Scientist: How does the starting nanobody sit on its target, a histidine kinase/HSP90-like ATPase domain-containing protein from Streptomycetaceae?

Target: MNTCKSGPGFESFAVLTRSGPEPSEPAERFRALTLFAETPGTVRAAREMTRAALEDWGLPHLAEDARLVVSELVGNVIHHAVPDDFRTRPGAARRIDLALRCWPRRLFIEVTDEDSSPPVLPVGEGFSAELPENTAEALLPDSGRGLMIVQRLTDALWWVPGLAGGKTVICRFDLDRDGVLS

Starting design: DVQLVESGGGLVNPGGSLRLSCAASGRNFGDRSYGWFRQAPGKEREFVVAILPDGLTADAVSLEGRFTISRDNAKNTVYLQINSLRPEDTAVYYCASMESNWLLFVYDPEDYEYWGQGTLVTVSS

Predicted complex (target, then binder):
Amino acid sequence: MNTCKSGPGFESFAVLTRSGPEPSEPAERFRALTLFAETPGTVRAAREMTRAALEDWGLPHLAEDARLVVSELVGNVIHHAVPDDFRTRPGAARRIDLALRCWPRRLFIEVTDEDSSPPVLPVGEGFSAELPENTAEALLPDSGRGLMIVQRLTDALWWVPGLAGGKTVICRFDLDRDGVLS
Amino acid sequence: DVQLVESGGGLVNPGGSLRLSCAASGRNFGDRSYGWFRQAPGKEREFVVAILPDGLTADAVSLEGRFTISRDNAKNTVYLQINSLRPEDTAVYYCASMESNWLLFVYDPEDYEYWGQGTLVTVSS
């Protein structure tokens, strides 16, 4: 059974979602980390927070895939994001907010950056999304390759533009994907 | 107590555009979130796009921004604009509604309380 274990209530957190009523099913666990693209070791810090959270939540078996997903999402920001205010504030540090939220049956990973441009999956000339995964990766442009990996490893991948600029890319792992296990 | 009726489906050529409508009944149109889902033959229902009460949208990354949702609170209507249509967009398109306005839950059909009957979009091959 791949479910998050219950823990202490959450009283405050770096919220990456919009305001509004709580969902019908409150989050049991939450971890967040603010990073900056220019700081050495940013991806390593993101990976370590992810590993530690999943071990604390009783999900060590997902740690390898989740760390890869976090590496790709955070790395994508570091290497490709251009902040919305770049032309008026060149050289400003690029903020990255990473959040993990866990419900009994769903783990969410959220990465927020300052670039409101839509995330882009690589689209090769004449090939389809149904190409073998290894072949598709070899043919993809460097930009967006990480999101293809995220899409294959996760059960959902979507994004939301920020009201004040930037965007959040969201993915989900289903913790109990096979009703037969219940 | 909420009814959703989709319209605007039909046969279109590849590269074309289509606008779907979802007429909603009920008192709290402005306070609800709406999503568009689609189901191709033999496949599971797939998230396309959602819109929250405050106008914020959530988009599936895989659909490359070709789908735009909007809402008209005066007409109690939600729209889906589909551009650059491809044969793989052939599906029944469903409008759905939920009370929650939390972005983490817009992707899952299980979190939507009310569903329309669907409207068929066929893109000729």

Colleague: Every structure and binding effect here is a computational prediction, not a measurement. Numbering runs sequentially along each chain, without an antibody scheme.

The binder lies against the target's strands. Its D59, in CDR2, and V61, in the framework, form backbone-to-backbone hydrogen bonds with target W159 and L157, while its L56 rests on target P161 and L163. In CDR3, W102, L103, L104, F105 and Y107 cover a surface that includes target W103, F108 and W158. Binder D108 forms salt bridges with target R106 and R172, and binder D111 with the same R106. This design is our first reference.

Scientist: Is binding diminished with L to I at position 104 and D to G at position 111?

Colleague: Yes, predicted binding is greatly diminished. L104 nestles against target W103, F108, E110 and I170. Isoleucine branches closer to the backbone and may fit poorly, while glycine cannot supply D111's salt bridge. The variant has no reliable pose, so both explanations are inferences.

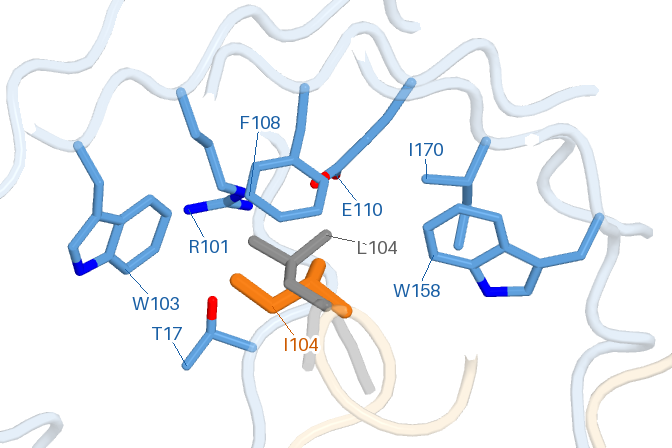
L to I at position 104, old side chain gray and new orange, with target residues including W103, F108 and I170 in blue. Each close-up shows one of several predicted models, with close polar atoms joined by dashes; some don't hold up in repeat predictions, and the text doesn't count them.

Scientist: What do F to Y at position 105 and Y to H at position 107 do to affinity?

Colleague: They lower predicted affinity sharply. F105 touches target P23, W103, R106 and F108, and Y107 lies on target A156 and W158. Added polarity may suit these surfaces poorly, but no dependable complex emerges to show it.

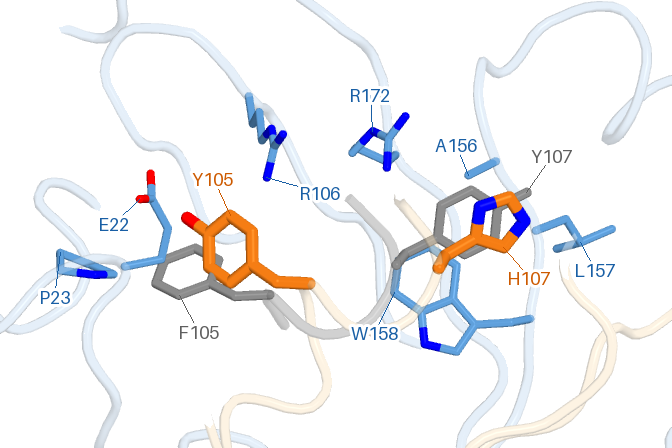
F to Y at position 105 and Y to H at position 107, with target P23, R106 and W158.

Scientist: True or false: T to W at position 57, A to M at position 58 and D to F at position 59 strengthen binding.

Colleague: False; computed binding gets much weaker. This CDR2 stretch runs beside target W159 and V160. Three bulkier side chains might disrupt the backbone pairing, though the variant's placement is uncertain.

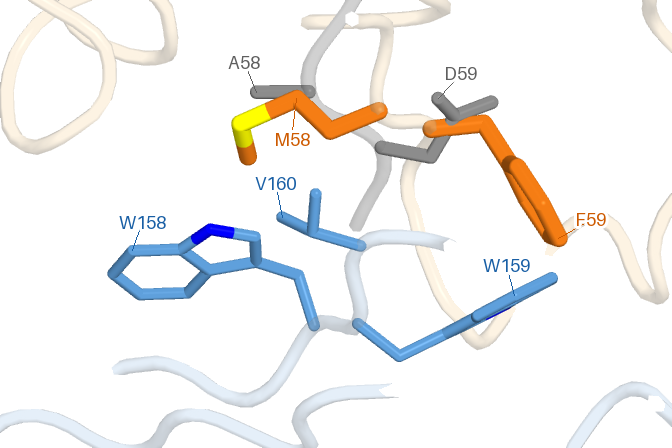
A to M at position 58 and D to F at position 59, with target W158, W159 and V160.

Scientist: Do Y to M at position 34 and V to L at position 106 weaken the interaction?

Colleague: No, the modelled interaction tightens, and this becomes the reference. The contacts don't explain why. Position 34, in CDR1, has no stable target contact before or after, and L106 gives up valine's faint touch on target W158. Binder L103 also loses its backbone hydrogen bond to that tryptophan.

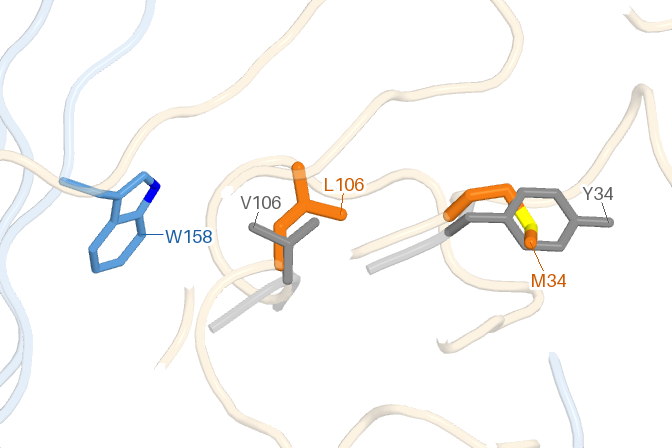
Y to M at position 34 and V to L at position 106, with target W158.

Scientist: Can a variant with D to E at position 59, L to R at position 104 and D to I at position 108 out-bind the reference?

Colleague: No, it is predicted to fall far short. E59 keeps the backbone bond. R104 gains a salt bridge to target E110, but approaches the positive target R101 and loses contact with target W103 and I170. The salt bridges from binder D108 and D111 vanish too. Repulsion, lost packing and lost charge pairs could all contribute.

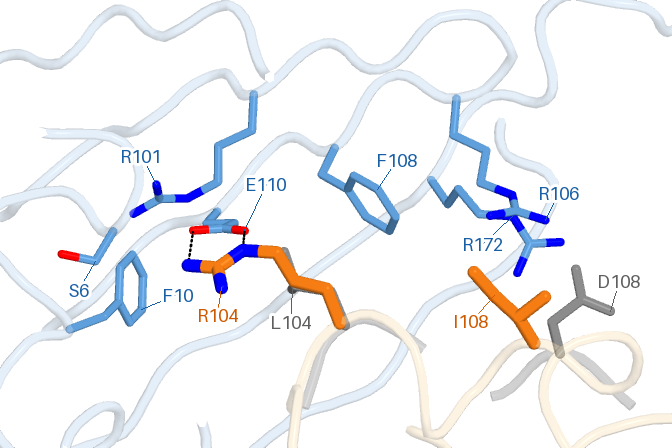
L to R at position 104 and D to I at position 108, with target R101, R106, E110 and R172.

Scientist: Should I prioritize T to L at position 57 with F to V at position 105?

Colleague: No, deprioritize it; expected binding falls steeply. T57 only grazes the target, whereas F105 leans on target W103 and R106. Valine may be too short to reach them, although there is no trustworthy pose to check.

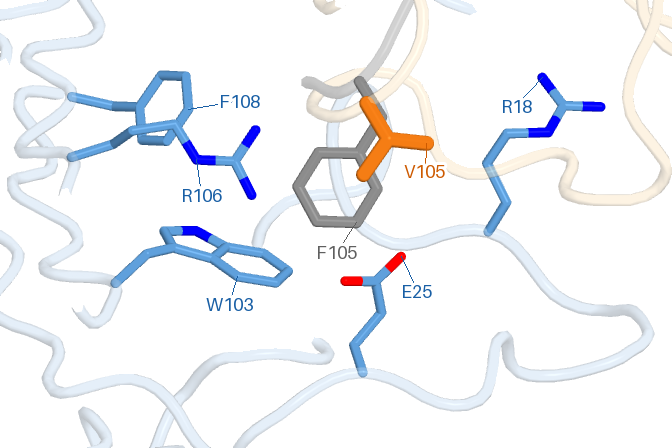
F to V at position 105, with target W103, R106 and F108.

Scientist: Is binding diminished with L to P at position 103?

Colleague: No, predicted binding is enhanced, and the proline joins the reference. Leucine only brushes target W158, while P103 recovers the backbone hydrogen bond to it. Proline restricts the backbone and may hold CDR3 in a shape that suits this bond.

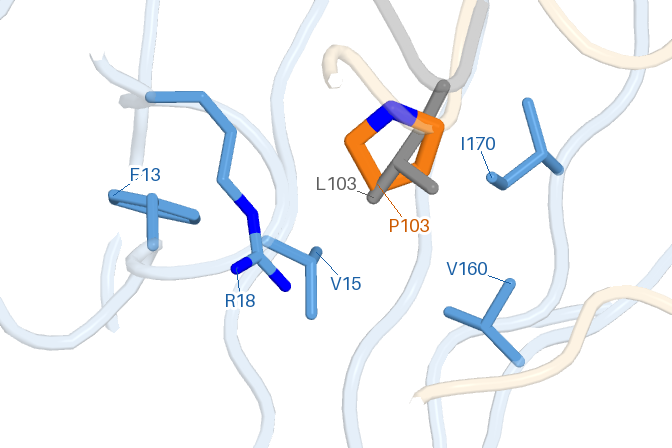
L to P at position 103, with target V15, R18 and V160.

Scientist: What do L to V at position 52 and D to H at position 111 do to affinity?

Colleague: They lower computed affinity a great deal. Neither residue at 52 makes lasting target contact. H111 loses the salt bridge to target R106, and binder L56 leaves target L163. Binder E110 pairs with that arginine instead, apparently without making up the loss.

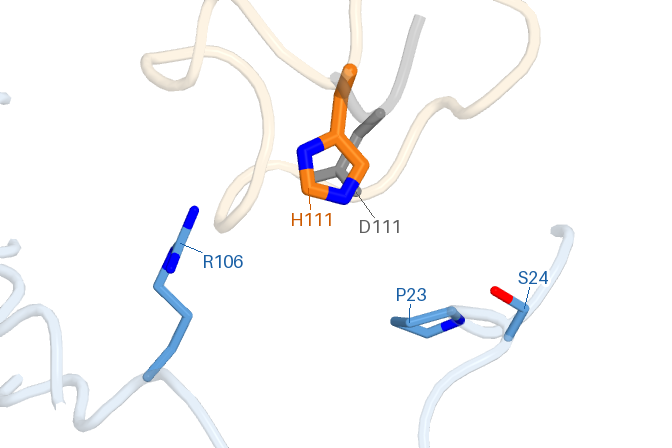
D to H at position 111, with target P23, S24 and R106.

Scientist: True or false: A to D at position 58, D to Y at position 59 and Y to L at position 107 strengthen binding.

Colleague: False; modelled binding is far weaker. These replacements alter the stretch paired with target W159 and remove an aromatic ring from target A156 and W158. Without a settled pose, the cause stays open.

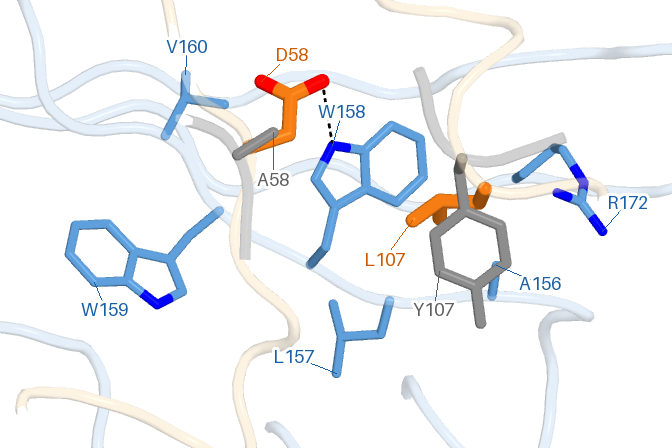
A to D at position 58 and Y to L at position 107, with target A156, W158 and W159.

Scientist: Does F to G at position 105 weaken the interaction?

Colleague: Yes, severely, in the prediction. No convincing complex forms, but this round isolates position 105. Glycine removes the ring lying against target W103 and R106 and probably loosens the loop as well.

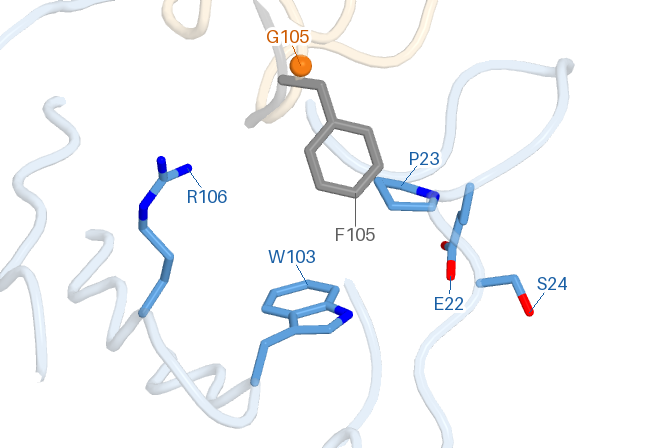
F to G at position 105, with target P23, W103 and R106.

Scientist: Can a variant with W to H at position 102, P to D at position 103 and F to Y at position 105 out-bind the reference?

Colleague: No, its predicted binding falls far short. In the reference, these positions touch target L16, W158, W103 and R106. A more polar, less constrained loop may suit that surface badly, but the variant cannot be placed reliably.

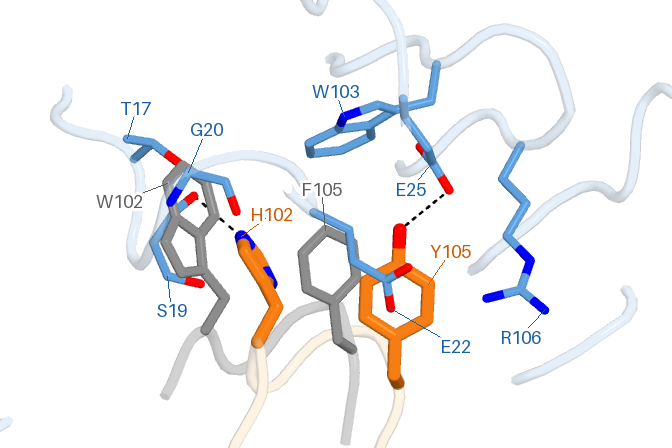
W to H at position 102 and F to Y at position 105, with target T17, W103 and R106.

Scientist: Should I prioritize S to Y at position 100?

Colleague: No; expected binding drops heavily. S100 has no persistent target contact, so lost contacts don't explain it. Tyrosine might crowd the target or reshape CDR3; the resulting pose is uncertain.

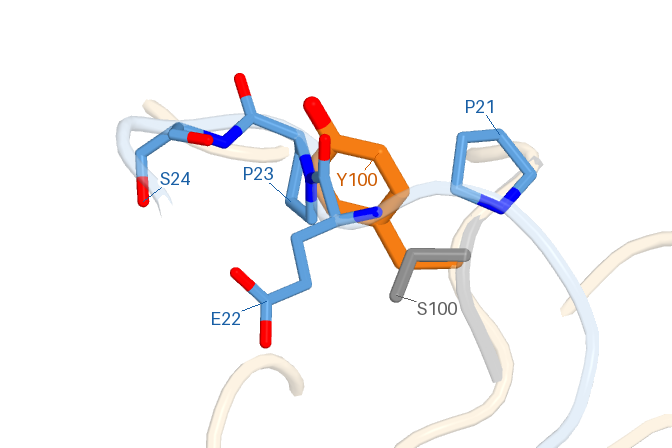
S to Y at position 100, overlaid on the reference pose, with target P21, E22 and P23.

Scientist: Is binding diminished with L to R at position 56, Y to T at position 107 and E to S at position 110?

Colleague: No, computed binding is enhanced, and all three enter the reference. Where leucine rests on target P161 and L163, R56 lies along target V160 and L163 and hydrogen-bonds to target T17 and the V15 backbone. T107 leaves target A156, keeps target W158 and adds a hydrogen bond to target R172. Position 110 stays peripheral.

Elsewhere, binder E64 meets target L121, and binder V61 leaves target P119. Binder D108 loses its salt bridge to target R172 and nears the negative target D174. The new hydrogen bonds may outweigh these costs, but this round credits no single replacement.

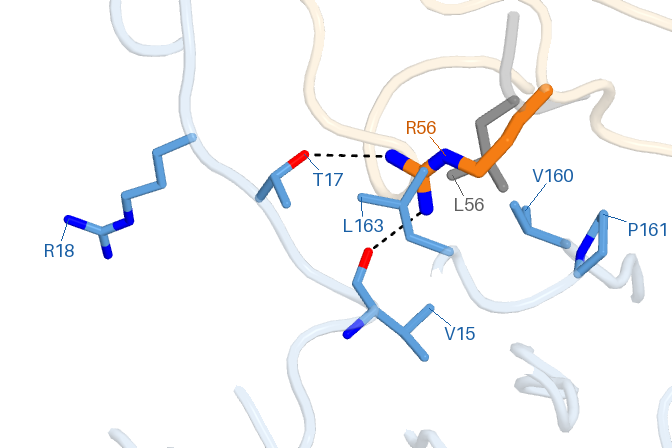
L to R at position 56, with target V15, T17, V160 and L163.

Scientist: What do D to W at position 54 and E to W at position 99 do to affinity?

Colleague: They greatly lower predicted affinity. The original residues only skim target L163 and P21, respectively. Two large rings may crowd the interface edge or distort the loops, though no clear pose supports either idea.

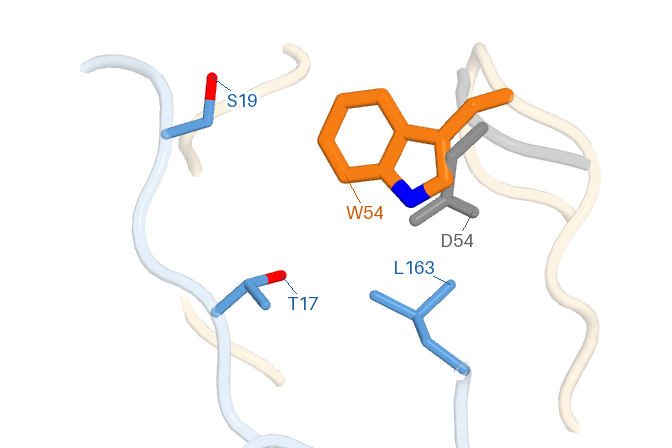
D to W at position 54, overlaid on the reference pose, with target T17, S19 and L163.

Scientist: True or false: T to I at position 107 strengthens binding.

Colleague: False; modelled binding gets weaker. Isoleucine touches target A156 and W158 but lacks the hydroxyl to bond with target R172, suggesting that bond helps threonine here. Binder E64 and D108 also lose their packing against target L121 and R172, although D108 escapes the like charge of target D174.

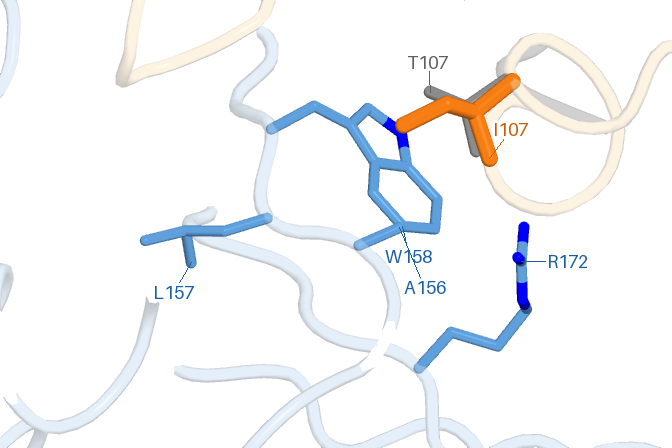
T to I at position 107, with target A156, W158 and R172.

Scientist: Do T to V at position 107 and D to L at position 108 weaken the interaction?

Colleague: Yes, the predicted interaction is far weaker. V107 still touches target W158, and L108 lies against target R106 and R172, but the hydrogen bond and salt bridge are gone. Similar shapes without the polar groups seem insufficient beside these arginines.

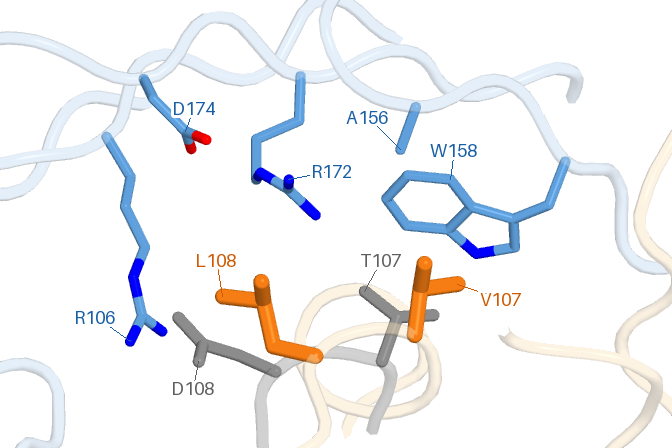
T to V at position 107 and D to L at position 108, with target R106, W158 and R172.

Scientist: Which design comes out best overall?

Colleague: The one carrying M34, R56, P103, L106, T107 and S110. It is predicted to bind far better than the start, with a confidently modelled interface.

Final design: DVQLVESGGGLVNPGGSLRLSCAASGRNFGDRSMGWFRQAPGKEREFVVAILPDGRTADAVSLEGRFTISRDNAKNTVYLQINSLRPEDTAVYYCASMESNWPLFLTDPSDYEYWGQGTLVTVSS

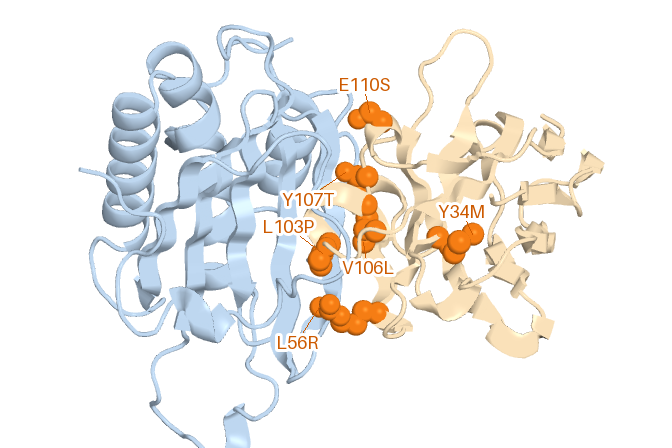
The whole final complex, target pale blue and binder pale orange, with side chains that differ from the start as orange spheres.

Scientist: What does this target want from a binder?

Colleague: The predictions favor a hydrophobic center, with binder L104 and F105 against target W103 and F108, and proline at binder position 103 bonding through its backbone to target W158. They retain backbone pairing from binder D59 and V61 to target W159 and L157. Around that center they favor polar partners: arginine at 56 reaching target V15 and T17, threonine over isoleucine at 107 beside target R172, and aspartates at 108 and 111 facing target R106.

They disfavor stripping the ring from 105 or putting tyrosine at 100. Less certainly, since those replacements come in groups, they also argue against positive charge at 104, losing the acids at 108 and 111, and added bulk at 54, 57 to 59 or 99.